# Editing a minibinder against a putative Entamoeba GTP-binding protein

The target is a putative GTP-binding protein from Entamoeba.

Target sequence: MASRFKIVIMGDNDVGKSSILKRFVEDTWSDEKPENQFKGVYINKEITVNNHIIKFDIVDLAFDVEATASDFSGAKASIAVFDYSSPDTIQGVRSFIGFTNRFVSDDKFFTCIVGNKADLEKKVEESAIEAIKTSLNISKVYECSAKTGAGVKEMFEDIAKNLIERNAPVDNKKEKKAKKEKKKGCLLL

Starting binder: MKSYEELYEEYKAEARKEKGEEFPEGEIVMLFLKRMRKRSKDPEEFAEVSDRALDLFEKARKEKQ

In silico complex, binder last:
């Protein structure tokens, strides 16, 4: 079984988006890292999760006013990145998720948050993360370090599992039952 | 007191001088949002600022058309 999922990644320039992608694709780290290395570029990576082949197409959003709608077109998930060592970056997640919501209305769309640089002193308070999670109705917050590699592979594997479940074929009997219940309510005048 | 739009136009002019006239306006909007985030006193005020920044992005997109 094979699936292809398009992912949009967003975050402040210095949170380590390019380093996360480099870790995921190459399993490497570089001390010299231009944050915009992958900006506006589609990265491809194939993984296997539970005998299911997943082909990721990932774009680090460049916020190009002409291309942004196309970047979200057909996307199945977005990842908003903050930096555990930089308190301001958790509030930036609100803007990136709000941006996603302006371009996506699909109820199967998976929006998640990741805190990078977890190998450093955590200056983002858990209460701030919980507040964002609650106010934006986010079910998944990941923790990772592109520098050590901790959590990066696991995050993408969990994203893949979520996307497989969300995009599973619709059961026609369940769909017919829901329509019948709605229609029955209307007939009870 | 300057309007949100006046603050943006001042920021945009500053960014154009620093980064050049070809620097993508969508990126200018996102940088302006980061600046306003640091000025906001609480999450509710920032949510309002964030919504306005998204409106600025849409305006820039339409003007490119």
């Amino acid at each position: 079984m094979a699936s292809r999922f398009k992912i949009v990644i967003m975050g402040d320039n210095d949170v380590g988006k390019s380093s996360i992608l480099k870790r995921f694709v190459e399993d490497t780290w570089s001390d010299e890292k231009p944050e915009n290395q992958f900006k506006g570029v589609y990265i491809n990576k194939e993984i296997t999760v539970n005998n299911h082949i997943i082909k990721f197409d990932i774009v680090d959003l460049a916020f190009d006013v002409e291309a942004t709608a196309s970047d979200f077109s057909g996307a199945k998930a977005s990842i908003a990145v903050f930096d555990y060592s930089s308190p301001d970056t958790i509030q930036g997640v609100r803007s990136f998720i709000g941006f996603t919501n302006r371009f996506v209305s699909d109820d199967k769309f998976f929006t998640c948050i990741v805190g990078n640089k977890a190998d450093l002193e955590k200056k983002v308070e858990e209460s701030a993360i919980e507040a964002i999670k609650t106010s934006l109705n986010i079910s998944k917050v990941y923790e990772c370090s592109a520098k050590t590699g901790a959590g990066v592979k696991e995050m993408f594997e969990d994203i893949a599992k979520n996307l497989i479940e969300r995009n599973a074929p619709v059961d026609n009997k369940k769909e017919k039952k829901a329509k019948k219940e709605k229609k029955k309510g209307c007939l009870l005048l | 007191m300057k309007s949100y739009e006046e603050l943006y136009e001042e920021y945009k002019a500053e960014a154009r001088k620093e980064k050049g006239e070809e620097f993508p306006e969508g990126e200018i909007v996102m940088l302006f949002l980061k600046r306003m985030r640091k000025r906001s006193k609480d999450p509710e005020e920032f949510a309002e600022v964030s919504d306005r920044a998204l409106d600025l992005f849409e305006k820039a997109r339409k003007e490119k058309q």

All structures and binding outcomes here are computed predictions, not measurements.

## Trial 1

Q: What does G26S, in the binder's second helix, do?

A: Predicted affinity increases greatly, and this becomes the running best. Gly26 only grazes target Phe63 and Val65, whereas serine hydrogen-bonds to the Phe63 backbone and meets target Phe99. Binder Pro24, Val29 and Met30 gain contacts, while Lys34 and Phe57 lose some. A small polar side chain probably helps anchor the helix beside this target loop.

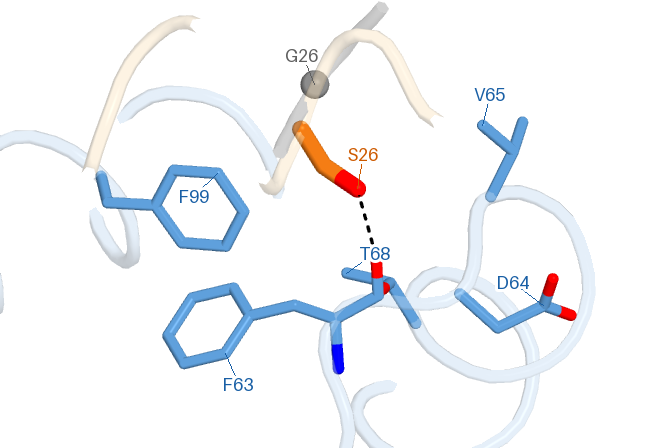
G26S near target Phe63, Val65 and Phe99, with the old side chain gray, the new one orange and target residues blue. These views use one predicted model apiece and draw its polar contacts as dashes; the text goes by what most predictions agree on, which may be fewer bonds.

## Trial 2

Q: How does L54Y, in the third helix, compare?

A: Predicted affinity decreases sharply, so leucine stays. Leu54 lies against target Gly98, Phe99 and Arg102, but the tyrosine variant has no reliable placement. Glycine leaves a shallow space on the target helix that plausibly suits leucine's shape better than a long, rigid ring.

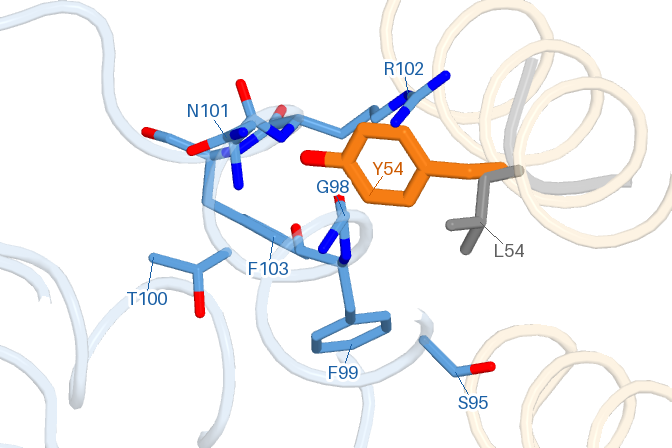
L54Y overlaid on the earlier pose, near target Gly98, Phe99 and Arg102.

## Trial 3

Q: What follows from E58K, a charge reversal one turn further along?

A: The edit brings a large decrease in predicted affinity and is dropped. Glu58 touches target Arg102, and with lysine no convincing complex emerges. Repulsion between the positive side chains is a likely cause.

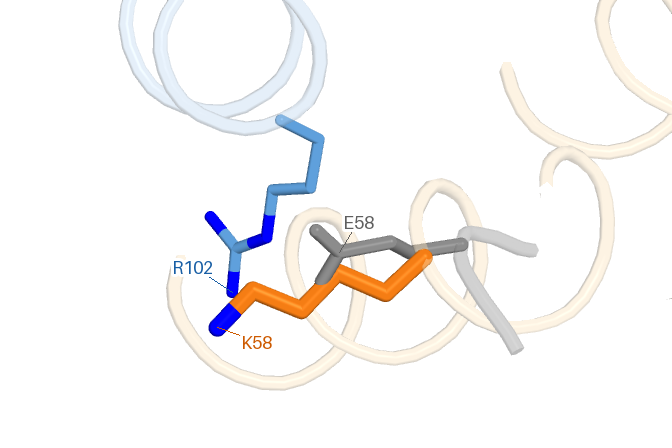
E58K overlaid on the earlier pose, beside target Arg102.

## Trial 4

Q: What happens with S50N, also in the third helix?

A: Predicted affinity increases, and S50N joins the running best. Ser50 makes only faint contact with target Ser95. Asparagine hydrogen-bonds to that residue and rests against both it and target Arg94, suggesting that the longer polar side chain spans the gap better.

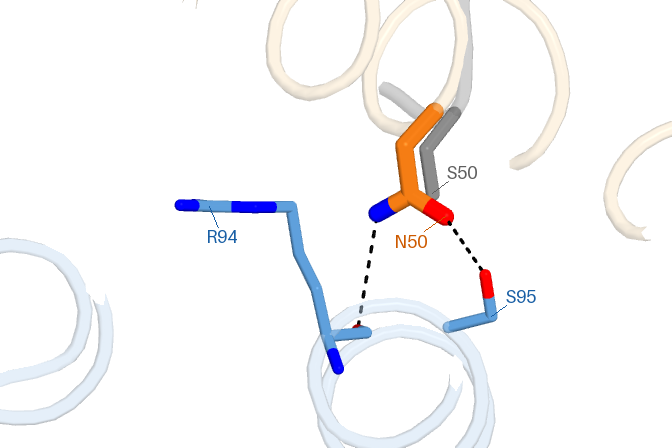
S50N with target Arg94 and Ser95.

## Trial 5

Q: How does the neighbouring edit D51E fare?

A: Predicted affinity decreases steeply, and aspartate is retained. Asp51 just brushes target Arg102, and the glutamate variant cannot be placed with confidence. The charge is unchanged, and so slight a contact does not explain the loss.

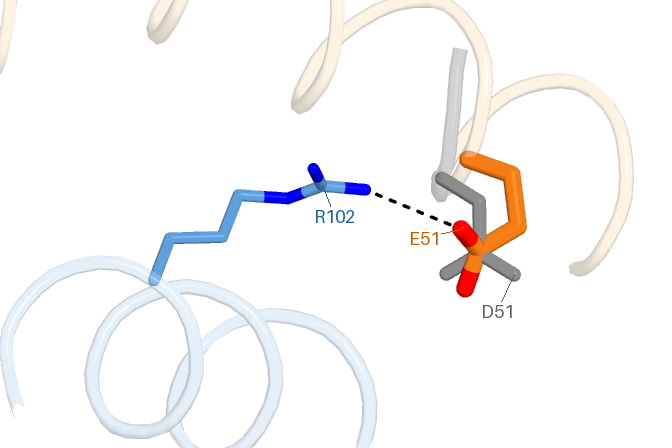
D51E beside target Arg102.

## Trial 6

Q: What about E58D, which shortens an acidic side chain?

A: Predicted affinity holds about level, leaving the running best unchanged. Aspartate touches target Arg102 just as glutamate does. Set beside E58K, this suggests that charge matters more than length here.

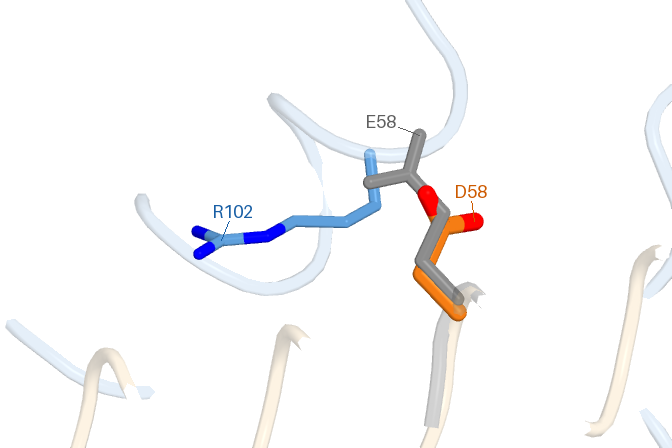
E58D beside target Arg102.

## Trial 7

Q: What do the three charged replacements S26K/L33R/F46E do?

A: Together they cause a large decrease in predicted affinity, and none is kept. In the running best, binder Ser26 hydrogen-bonds with target Glu66 and Ala67, Leu33 leans on target Ser95, and Phe46 lies against target Gln91 and Arg94. The variant has no dependable pose. Burying charges at these sites may be costly, but no single edit can be blamed.

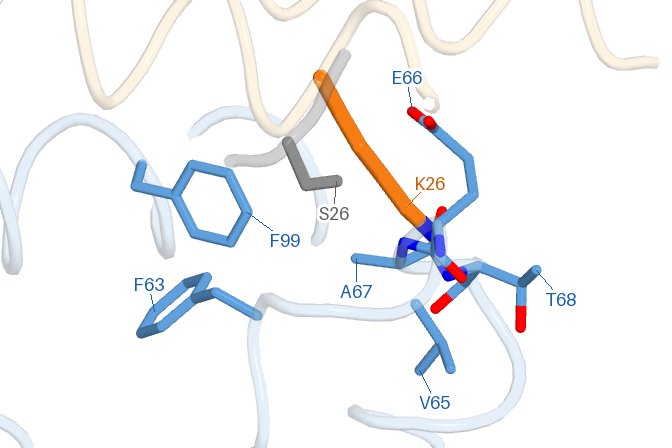
S26K overlaid on the earlier pose, near target Glu66, Ala67 and Phe99.

## Trial 8

Q: How does P24N/M30V/P43Q, spanning a loop and two helices, compare?

A: Predicted affinity again decreases heavily, and the set is discarded. Binder Pro24 contacts target Asp64 and Val65, Met30 reaches target Phe63, Ser95, Phe96 and Phe99, and Pro43 skims target Gln91. No trustworthy arrangement is found after the edits. Valine may be too short for the aromatic cluster, though losing either proline could also matter.

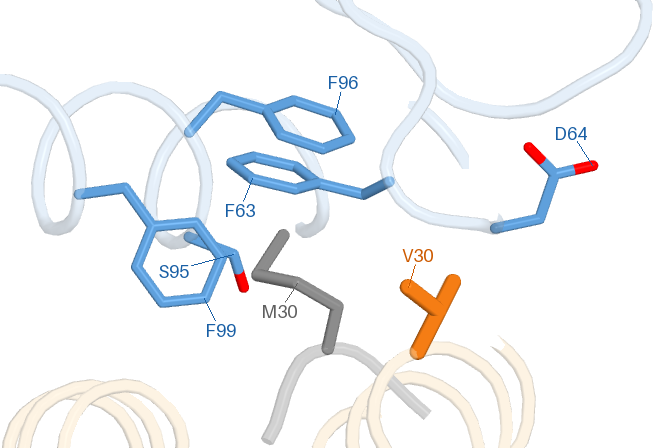
M30V among target Phe63, Ser95, Phe96 and Phe99.

## Trial 9

Q: What results from P24D/A47V/F57W?

A: The decrease in predicted affinity is large, so the running best stands. Binder residue 24 trades target Asp64 and Val65 for the like-charged Glu66. Val47 keeps alanine's contact with target Arg94, and Trp57 adds target Arg102 to phenylalanine's partners, Phe99 and Phe103.

Binder Glu58 gains a salt bridge to Arg102, but binder Glu25 and Ser26 lose their backbone hydrogen bonds to Glu66, and Val29 leaves Phe99. Repulsion at the loop may outweigh the gains, although the edits are not tested separately.

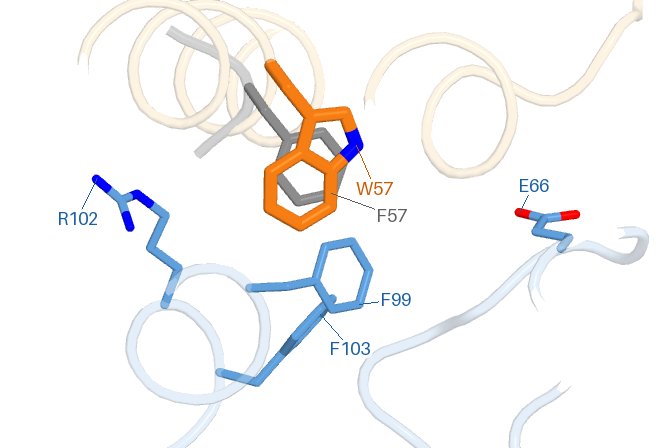
F57W near target Phe99, Arg102 and Phe103.

## Trial 10

Q: What does D55N, an acid-to-amide edit in the third helix, do?

A: Predicted affinity decreases markedly, and the edit is set aside. Asp55 forms a salt bridge with target Arg102, while the asparagine variant finds no credible pose. Since the side chains are similar in size, the missing charge is the likely reason.

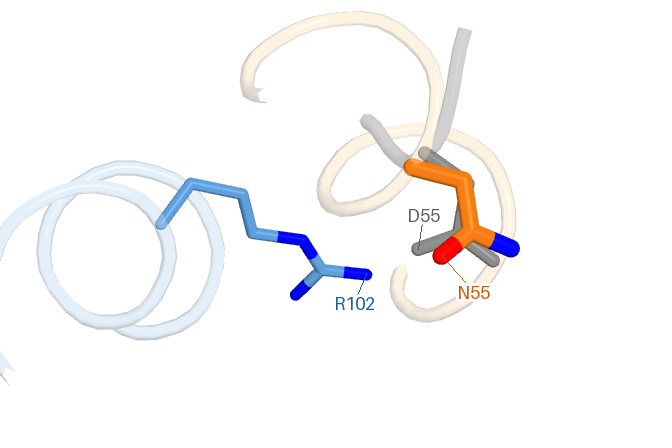
D55N overlaid on the earlier pose, beside target Arg102.

## Trial 11

Q: How does S3T, near the binder's N-terminus, fare?

A: There is essentially no change in predicted affinity, and serine remains. Neither residue makes lasting contact with the target, which probably explains the indifference.

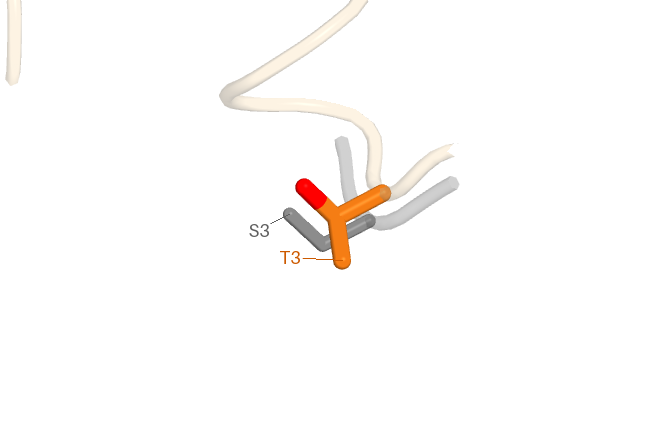
S3T, with no target residue close enough to be drawn.

## Trial 12

Q: What happens with L54T, back in the third helix?

A: Predicted affinity decreases by a wide margin, so Leu54 stays. Leucine covers target Gly98, Phe99 and Arg102, whereas the threonine variant has no secure placement. With both a larger and a smaller polar replacement disfavored, the site appears to need a closely fitting hydrophobic side chain.

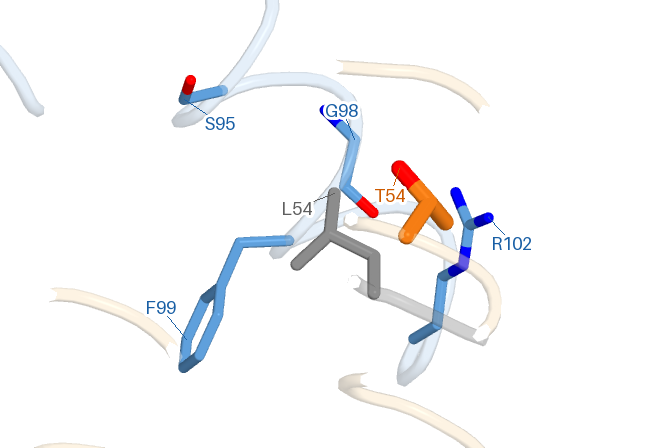
L54T overlaid on the earlier pose, near target Gly98, Phe99 and Arg102.

## Trial 13

Q: What does E9L/E27V/E58D, with one edit in each helix, do?

A: Predicted affinity increases, and all three enter the running best. Binder residue 9 has no consistent target contact before or after, and Asp58 still touches target Arg102. Glu27 contacts target Phe63, while Val27 instead meets target Asp64 and Val65, which binder Pro24 releases. Binder Glu25 loses its hydrogen bond to target Glu66.

E58D alone made little difference. Removing a negative charge beside this acidic target loop is a plausible benefit, but E27V is not isolated, and E9L could act through the binder's fold.

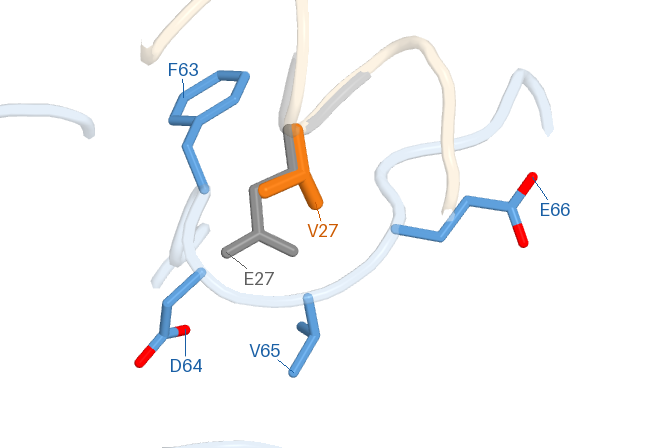
E27V beside target Phe63, Asp64, Val65 and Glu66.

## Trial 14

Q: How does V29F, in the second helix, compare?

A: A large decrease in predicted affinity rules it out. Val29 touches target Phe99, but phenylalanine holds no stable target contact. Binder Val27 gains target Phe63 and binder Arg37 gains a salt bridge to target Asp88, evidently without compensating. The ring may be too bulky for valine's place.

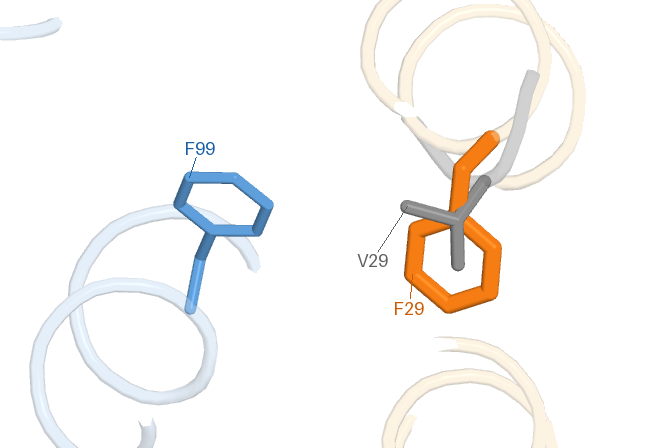
V29F near target Phe99.

## Trial 15

Q: What comes of L54I/F57D/R61E, all in the third helix?

A: Predicted affinity decreases strongly, and none is adopted. Ile54 keeps target Gly98 and Phe99 but exchanges Arg102 for Ser95. Asp57 forms a salt bridge with Arg102 in place of phenylalanine's contacts with target Phe99 and Phe103. Glu61 only grazes Arg102, losing arginine's hydrogen bond to that residue's backbone and its contact with Phe103.

The binder's second helix also rearranges its contacts, with Ser26 leaving target Ala67 and Phe99. A new salt bridge apparently cannot offset the lost packing, though each edit's share is unknown.

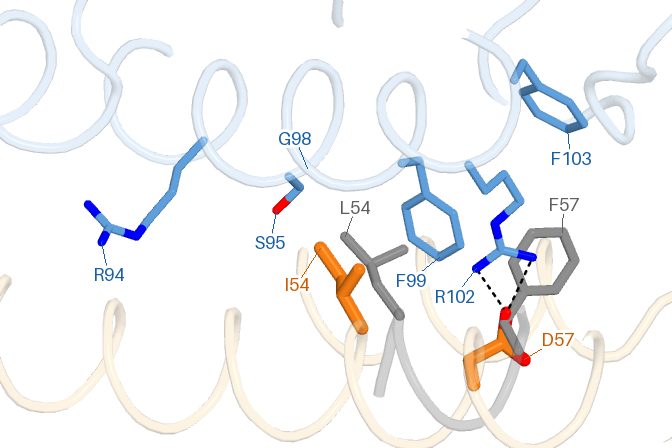
L54I/F57D near target Gly98, Phe99, Arg102 and Phe103.

## What the target wants

The best design overall comes from trial 13 and carries E9L/G26S/E27V/S50N/E58D, with predicted affinity far above the start.

Final binder: MKSYEELYLEYKAEARKEKGEEFPESVIVMLFLKRMRKRSKDPEEFAEVNDRALDLFDKARKEKQ

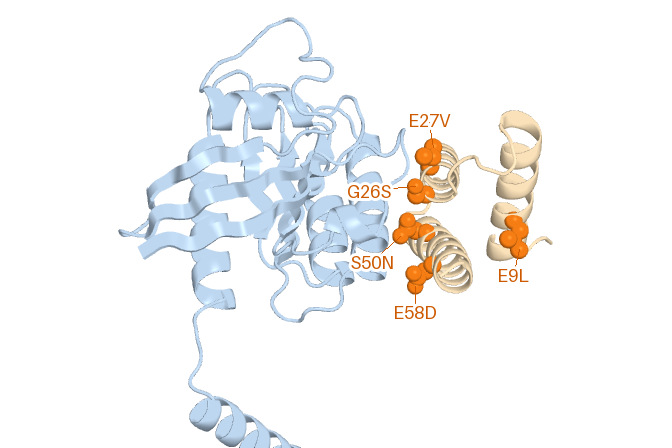
The final complex, with the target pale blue, the binder pale orange and side chains that differ from the start as orange spheres.

The predictions favor hydrophobic cover for the target's aromatic patch: binder Met30 against Phe63, Phe96 and Phe99, compact Val29 and Leu54 against Phe99, and Phe57 against Phe99 and Phe103. Beside the target loop, they favor a small hydrogen-bonding residue at binder position 26 and, less certainly, an uncharged one at 27. Asparagine at binder position 50 suits target Arg94 and Ser95.

Around target Arg102, the favored binder has aspartate at 55 and either acid at 58. Binder Arg37 and Lys38 pair with target Asp12 and Asp88 in the final model, though neither is edited.

The predictions disfavor added bulk at binder position 29, replacing Leu54, lengthening Asp51, neutralizing Asp55 and placing a positive charge at 58. The combined edits also caution against adding acid near target Glu66 or trading hydrophobic contacts for charges.